The target is a putative HicB family RNase H-like nuclease from Pseudomonadota.

Target sequence: MLEYKGYVGVVEYEPDDKAFHGKVVGLTSDGIHFQGSTADEVETAFQESVDDYLDWCEQDGIEPDRSYSGSIALRVDPAFHRKAVIQAAAEGVSISRWIEHQIEIA

Starting antibody Fv, with VH and VL each numbered sequentially: VH: EVQLVQSGAEVKKPGASVKVSCKASGYIFLKYLMYWVRQAPGQGLEWIGEIKISKGKTNFNEKFKSRATLTVDTSTSTAYLELSSLRSEDTAVYYCARGFPMEYWGQGTLVTVSS VL: DIQMTQSPSSLSASVGDRVTITCKASQNVKRRLAWFQQKPGKAPKGLIYSINRLQSGVPSRFSGSGSGTDFTLTISSLQPEDFATYYCQQGESTPKTFGQGTKVEIK

Modelled complex:
């Protein structure tokens, strides 16, 4: 994973292109993509794509989209939902705090 | 999914006005600029103007500035282009498009100006 | 106004060919250069923004290059679905002008 100015990029090798393709993750409405033939090229392309996006947002007066708000919407099996409520209550914490702890120890 | 859905075709006489609507969905309407572009039959694309929706600020191609008005209704996520004093050379397909970074276009609205 | 001049006005090519379209701006447009594809009877579709950034869902056979005033759209291996008219546009200054278009025909 790549990180730059608070943005996180994920990269995947595409055999058909013999190139690395990447995108910024965790954005709600905007898409930022980049690519390169080597690891160094794709990292440079990532940073340039983020800078270009921020520059356009500034020029147009658009608030840049943010990676990861800390808000998660879930739909789970009712049985697992009940289990999460019970476990959180047993530990004296909210469901959100309990889930956060499970993510932390994963 | 981002969608821009425009109002239906219009037939107008010279000297009339037309108002084309563009209803946006699938994104934060206030965040972006809305562009307006037209294309006369068999011709290329001509930029009319833009509106920064959050502030209502407009920029126009000088060719249209005296006759064109761009407005928005934020409660319905709808942008409008009004073009007055129509002439036969205003016959074109009129498009709305959401600006950078991912550009999405409406399906177009044919406006025909004939006597 | 910044004039955008495309070359050629039209071309014919075979499936699998490498196709190159150029776009020249009368003034420096920095990185605010985009490419659009339009098929007959359809609205334009964004292909490339900021010279060389592919829009989401655009095949990797499309690429953009250039700087300042001279720009190129390349289709590395032409496909039957690439038959269309292509436009460049500058977004640096008002009016945000388009090139006159390049029609690509499949032999």
């Amino acid at each position: 994973m790549l990180e730059y100015k608070g943005y996180v990029g994920v990269v995947e090798y595409e055999p058909d292109d013999k190139a690395f393709h990447g995108k910024v993750v965790g954005l709600t409405s905007d898409g930022i993509h980049f690519q390169g033939s080597t690891a160094d090229e794709v990292e440079t392309a990532f940073q340039e794509s983020v800078d270009d996006y921020l520059d356009w947002c500034e020029q147009d007066g658009i608030e840049p989209d943010r990676s990861y708000s800390g808000s998660i919407a879930l739909r789970v099996d009712p049985a697992f939902h009940r289990k999460a409520v019970i476990q959180a209550a047993a530990e004296g914490v909210s469901i959100s705090r309990w889930i956060e702890h499970q993510i932390e120890i994963a | 999914e981002v969608q821009l859905v425009q109002s239906g075709a219009e037939v107008k006489k010279p000297g009339a006005s037309v108002k084309v609507s563009c209803k946006a969905s699938g994104y934060i309407f206030l965040k972006y600029l809305m562009y307006w572009v037209r294309q006369a039959p068999g011709q290329g694309l001509e930029w009319i103007g833009e509106i920064k929706i959050s502030k209502g600020k407009t920029n126009f191609n000088e060719k249209f500035k005296s006759r064109a008005t761009l407005t928005v209704d934020t409660s319905t996520s709808t942008a409008y282009l009004e073009l007055s004093s129509l002439r036969s050379e205003d016959t074109a397909v009129y498009y709305c498009a959401r600006g950078f970074p991912m550009e999405y276009w409406g399906q177009g609205t044919l406006v025909t100006v004939s006597s | 106004d910044i004039q955008m001049t495309q070359s050629p006005s039209s071309l014919s090519a075979s499936v699998g060919d490498r196709v190159t379209i150029t776009c020249k701006a009368s003034q420096n447009v920095k990185r605010r250069l985009a490419w659009f594809q339009q098929k007959p009877g359809k609205a334009p579709k964004g292909l490339i923004y900021s010279i060389n950034r592919l829009q989401s869902g655009v095949p990797s056979r499309f690429s953009g290059s250039g700087s300042g005033t001279d720009f190129t759209l390349t289709i590395s291996s032409l496909q039957p679905e690439d038959f269309a008219t292509y436009y460049c546009q500058q977004g640096e200054s008002t009016p945000k002008t388009f090139g006159q278009g390049t029609k690509v025909e499949i032999k």

All structures and outcomes here come from comparing computed models, not from measurement.

The first design combines VH K31L, VH F100L and VL S50F, and its predicted affinity is compromised. In the parent, VH K31 forms a salt bridge with target D30, while VH F100 and VL S50 both lie against target W56. Removing the charge and reshaping the surface that meets W56 could each be costly, but the variant cannot be placed reliably on the target. The starting design remains the parent.

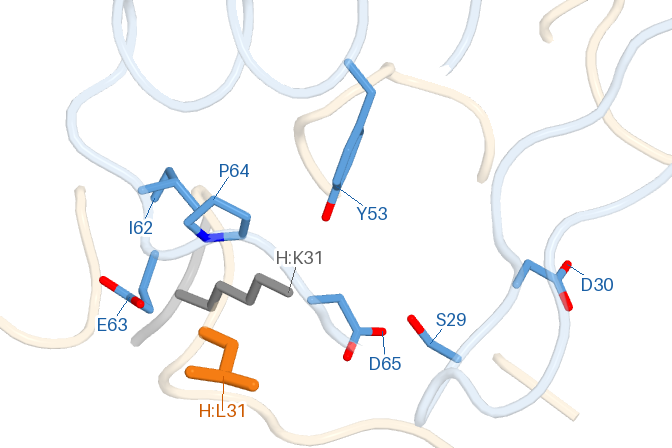
VH K31L near target D30, I62, E63 and D65, with the old side chain in gray, the new one in orange and target residues in blue. Each close-up shows one of several predicted models, with close polar atoms joined by dashes; the text goes by what most predictions agree on, which may be fewer bonds.

With VH K31P and VL R53K, predicted engagement of the target wanes. Proline removes the charge that pairs with target D30 and constrains the CDR-H1 backbone, while lysine shortens the side chain resting on target S49. No dependable binding mode emerges to separate these effects, and neither substitution is kept.

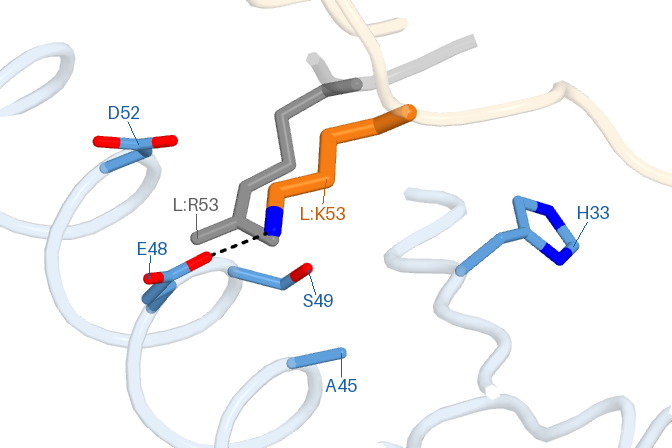
VL R53K beside target E48, S49 and D52.

For VH K52Q with VH P101K, modelled binding is essentially unaffected. Glutamine gives up the hydrogen bonds from VH K52 to the backbone of target D60 and G61, whereas the new VH K101 bonds to the backbone of target G31. Gains and losses plausibly cancel, and the parent stands.

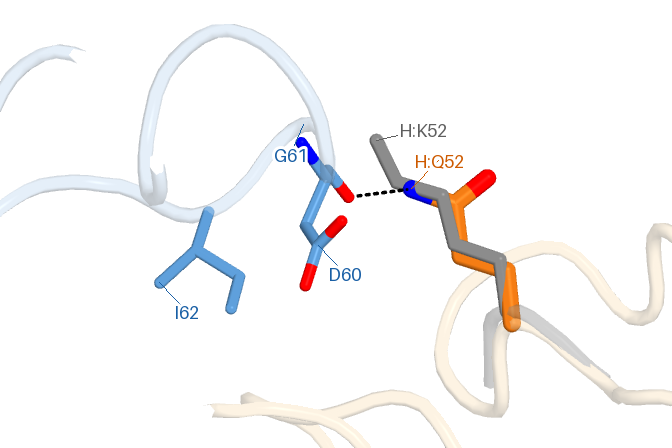
VH K52Q beside target D60, G61 and I62.

The design carrying VL R53W and VL S56N is a predicted improvement on the parent. Where arginine rests only on target S49, tryptophan spreads across F34, A45, E48 and S49 and hydrogen-bonds to D52. An indole offers both a broad nonpolar face and a hydrogen-bond donor, which seems to suit this mixed surface. The backbone of VL N52 also gains a bond to target Q35. VL position 56 only grazes target H33 before and after, so the contacts point toward the tryptophan without isolating it. Both substitutions pass into the new parent.

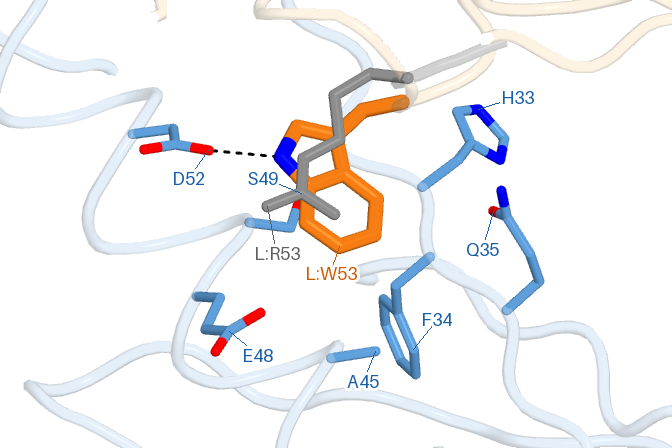
VL R53W among target F34, A45, E48, S49 and D52.

If VL Y49T is introduced, binding is expected to weaken. This framework tyrosine lightly brushes target G31, I32, H33, S49 and W56, whereas threonine makes no lasting contact. The Fv shifts, gaining a salt bridge from VL R32 to target D55 but losing the VL N52 bond to target Q35, among other changes. The ring may therefore help seat the binder, and it is retained.

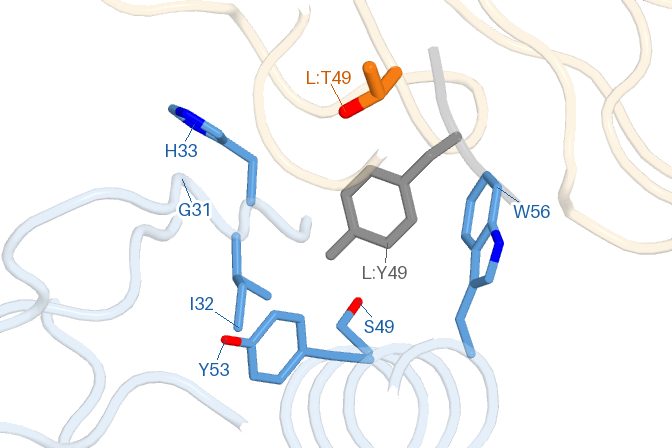
VL Y49T near target G31, I32, H33 and W56.

The variant with VH P101T, VL R32G and VL Y49F is predicted to bind far worse. In the parent, VL R32 lies along target W56 and Q59 and hydrogen-bonds to Q59 and the D55 backbone. Glycine has no side chain for this work, which is one plausible cause. With three substitutions and no trustworthy model of the complex, however, the blame cannot be assigned.

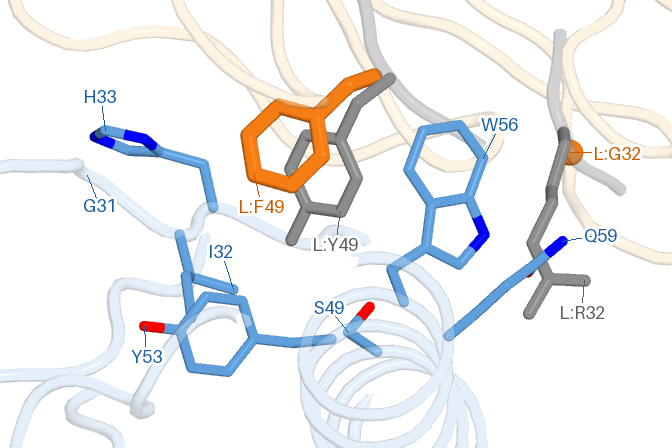
VL Y49F and VL R32G, with target H33, Y53, W56 and Q59.

Predicted affinity is compromised by the combination of VH F100P, VH M102F and VL W53R. The design removes both the phenyl ring that meets target Y53 and W56 and the indole that covers the patch around target A45. Its placement is uncertain, so nothing can be read about VH F102 itself. The parent is unchanged.

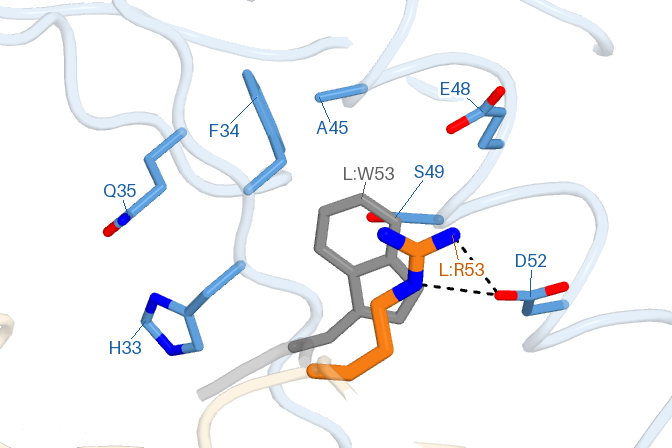
VL W53R near target F34, A45, E48 and S49.

With VH F100P alone, modelled engagement wanes sharply, and no convincing complex forms. Proline probably cannot replace the aromatic packing against target Y53 and W56, and it may also distort CDR-H3. The loss is larger than in the preceding design, which includes the same substitution, and the contacts do not explain that difference.

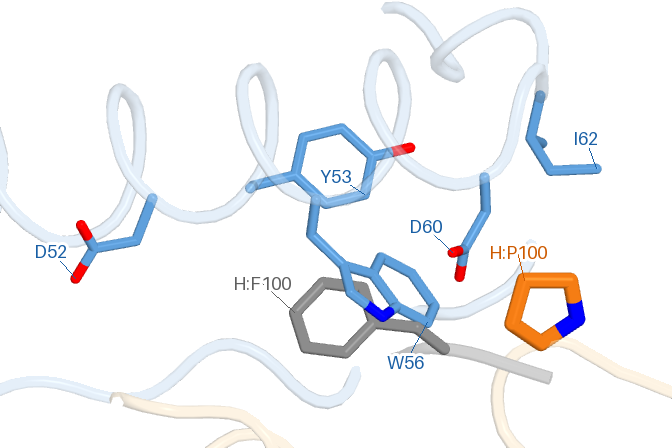
VH F100P beside target Y53 and W56.

In the case of VL W53Q, predicted binding suffers. Glutamine touches and hydrogen-bonds to target S49 but gives up F34, A45, E48 and D52, and the neighbouring backbone bond to target Q35 disappears. This single substitution isolates the tryptophan and suggests that a local polar contact cannot replace its broad coverage. VL W53 stays.

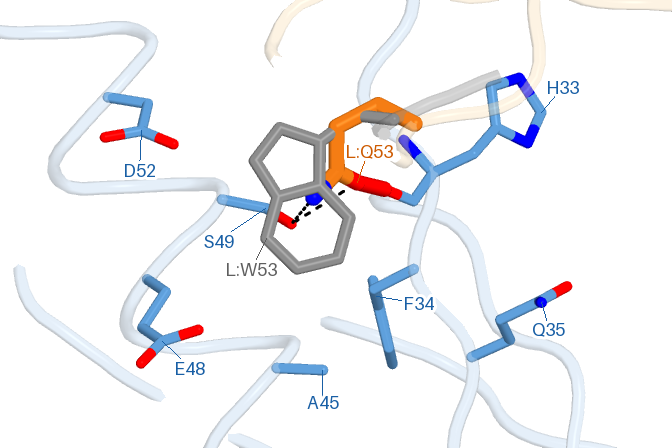
VL W53Q among target F34, Q35, S49 and D52.

The VL R31P design is a large predicted regression from the parent. The arginine lies against target D52 and forms a salt bridge with it. Proline cannot pair with this helix carboxylate and may also bend CDR-L1 next to VL R32. Either effect could account for the loss, since the variant has no well-defined position on the target.

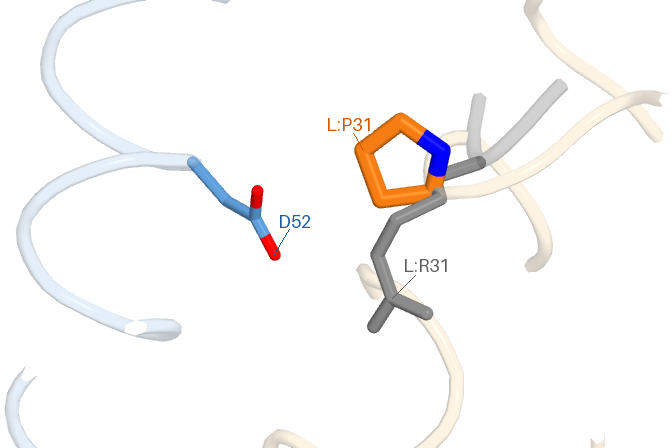
VL R31P beside target D52.

If VH P101H, VL L33R and VL S50Y are introduced together, binding is expected to weaken greatly. The small VL S50 sits against target D52, where tyrosine may not fit. The other two positions have no steady hold on the target, although a charge at the usually buried VL position 33 could disturb the domain. These remain conjectures without a reliable bound structure, and the parent is kept.

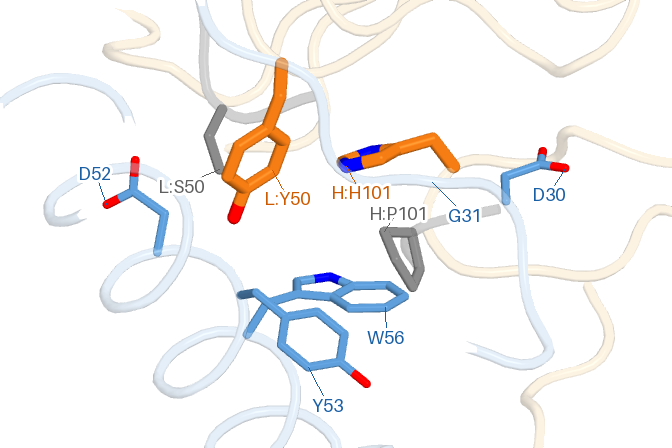
VL S50Y and VH P101H, with target D30, G31, D52 and W56.

The variant combining VH K31Y, VH M102F and VL N52K is predicted to bind better. VH F102 reaches target D30, G31, I32 and Y53, where methionine has no stable contact, and VL K52 forms a salt bridge with target E48. VH Y31, by contrast, loses the salt bridge that lysine makes with target D65 in the parent and only skims I62. The added packing and charge pairing appear to outweigh that loss, and all three substitutions enter the new parent.

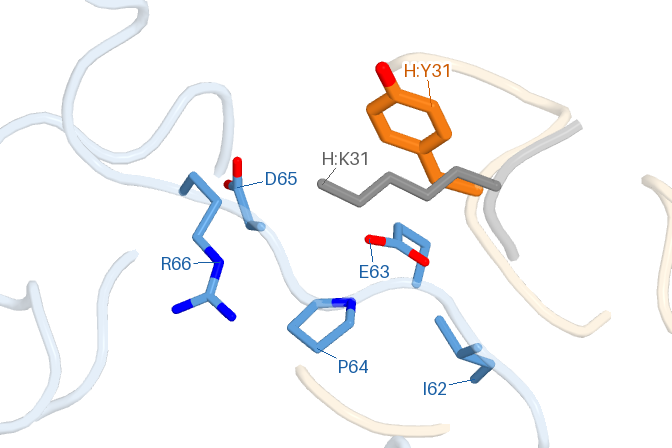
VH K31Y near target I62, E63 and D65.

For the reversion VH Y31K, predicted affinity is improved. Lysine again lies along target I62, bonds to the E63 backbone and pairs with D65, although VH L33 loses touch with I62. A flexible cation seems to suit this acidic loop better than an aromatic ring, which implies that the preceding gain comes despite the tyrosine. This design becomes the parent.

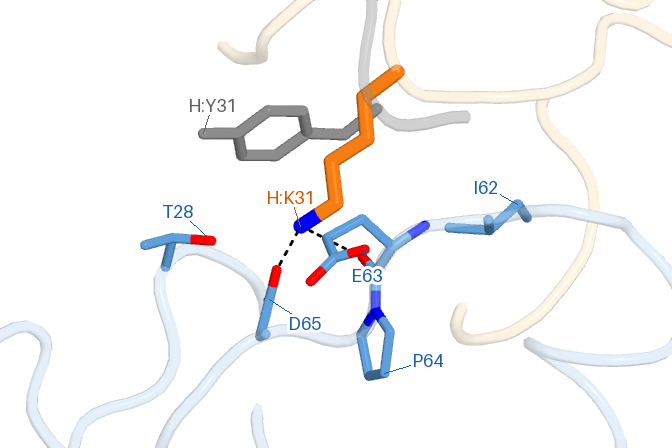
VH Y31K beside target I62, E63, P64 and D65.

With VL R32L and VL W53I, computed engagement falls steeply. Neither aliphatic side chain can supply the parent's hydrogen bonds, from VL R32 to target D55 and Q59 and from VL W53 to target D52. Isoleucine also offers less surface than tryptophan. The complex is too uncertain to inspect, but hydrophobicity alone appears insufficient for this pair of positions.

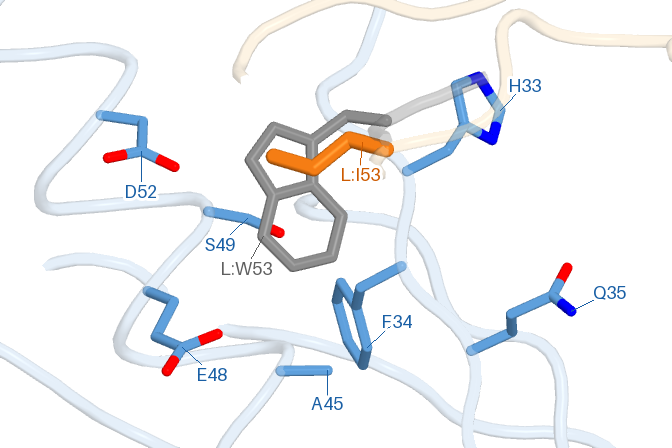
VL W53I near target F34, A45, S49 and D52.

When VL R32N is paired with VL G91H, predicted binding suffers. The short asparagine scarcely reaches target Q59, while histidine takes on part of the arginine's role by meeting target W56 and hydrogen-bonding to Q59. The compensation seems incomplete, perhaps because CDR-L3 also loses the VL E92 backbone bond to target Q59 and the VL K96 salt bridge to target D60. Neither substitution is kept.

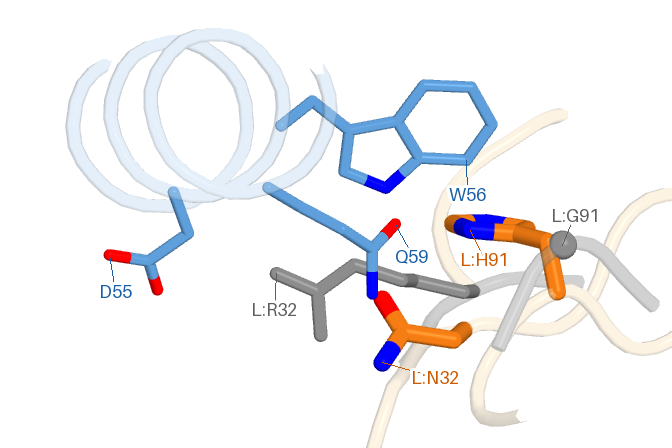
VL R32N and VL G91H beside target D55, W56 and Q59.

The design with VL Q55L and VL N56S shows little predicted change from the parent. Serine loses the asparagine's hydrogen bond and packing with target H33, and both new residues only brush target G31 and H33. This suggests that the VL N56 contact contributes little, unless the leucine offsets its loss. The parent is retained.

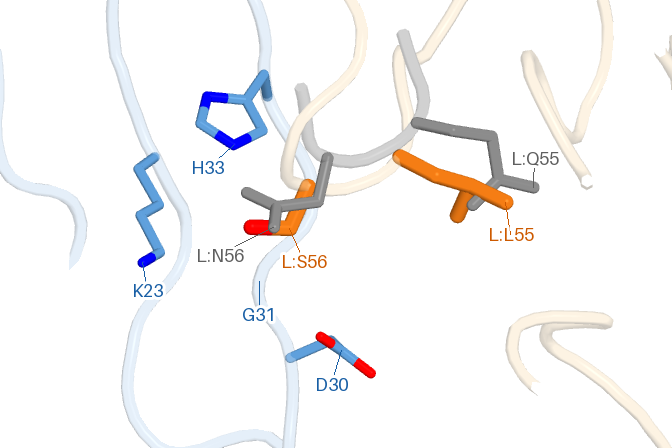
VL N56S and VL Q55L near target G31 and H33.

If VH F102M and VL N56S are introduced, binding is expected to weaken. Methionine gives up the ring's packing against target D30, G31 and I32, while serine here keeps a hydrogen bond to target H33. Other contacts rearrange: VH K31 trades target D65 for D30, and VL R32 comes away from target W56. Because VL N56S is tolerated in the preceding design, losing the phenylalanine is the likelier cause, though it is not tested alone.

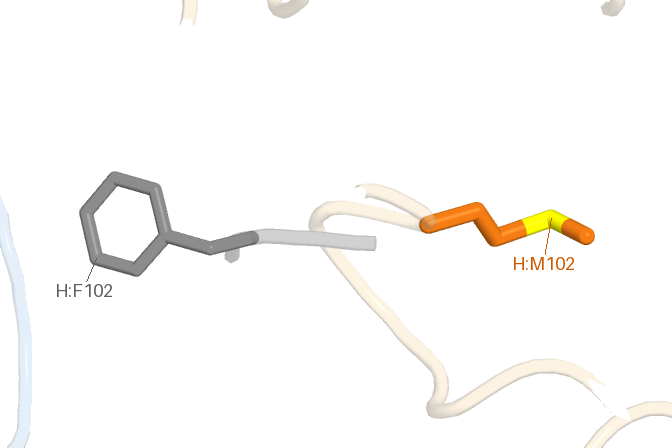
VH F102M, with the old binder laid onto the new pose and no target residue close enough to be drawn.

The variant with VH Y32S, VL S50K and VL L54Y is predicted to bind far worse. VL K50 adds a salt bridge to target D55 and VL Y54 settles against target Q35, while VH position 32 remains marginal. Elsewhere, VL R32 and VH K52 lose their bonds to the backbone of target D55 and G61, respectively, and VH K31 leaves target I62. New contacts may thus come at the expense of established ones, although these exchanges do not fully explain so large a loss.

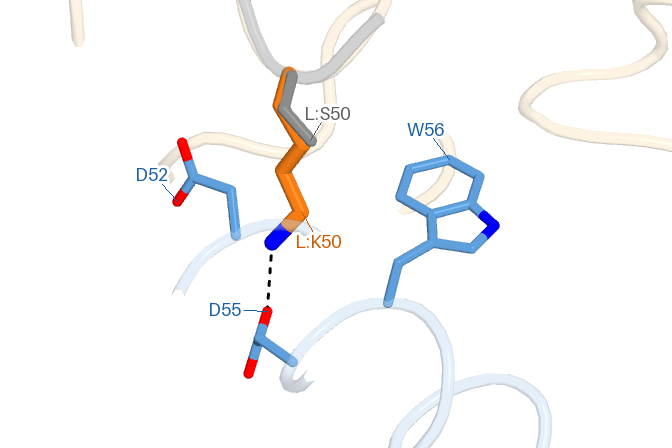
VL S50K beside target D52, D55 and W56.

The best design overall is the parent formed by the VH Y31K reversion, which differs from the start by VH M102F and VL N52K, R53W and S56N. It is predicted to bind far better than the starting design, with moderate confidence in the modelled interface.

Final sequence: VH: EVQLVQSGAEVKKPGASVKVSCKASGYIFLKYLMYWVRQAPGQGLEWIGEIKISKGKTNFNEKFKSRATLTVDTSTSTAYLELSSLRSEDTAVYYCARGFPFEYWGQGTLVTVSS VL: DIQMTQSPSSLSASVGDRVTITCKASQNVKRRLAWFQQKPGKAPKGLIYSIKWLQNGVPSRFSGSGSGTDFTLTISSLQPEDFATYYCQQGESTPKTFGQGTKVEIK

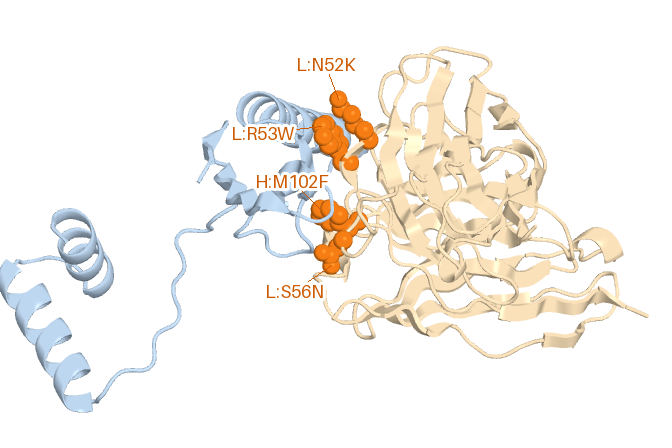
The whole final complex, with the target in pale blue, the binder in pale orange and the side chains that differ from the start as orange spheres.

Against this target, the predictions favor aromatic packing surrounded by positive charge. The best-supported aromatics are VL W53, which covers target F34 and the helix face from A45 to D52, and VH F100, which meets target Y53 and W56. VL Y49 is preferred to threonine despite its light contacts. VH F102, against target D30 to I32, also appears useful, though its evidence comes from combined substitutions.

Around these rings, the models favor long basic side chains: VH K31 for the loop bearing target D65, and VL R31 for target D52. Less directly, they support VL R32 along target D55, W56 and Q59, and VL K52 opposite target E48. VL positions 55 and 56 look more tolerant. The predictions argue against proline at VH 100 or VL 31, smaller replacements for the aromatic anchors and, more tentatively, bulky residues at VL 50, which appear only in designs that fare worse.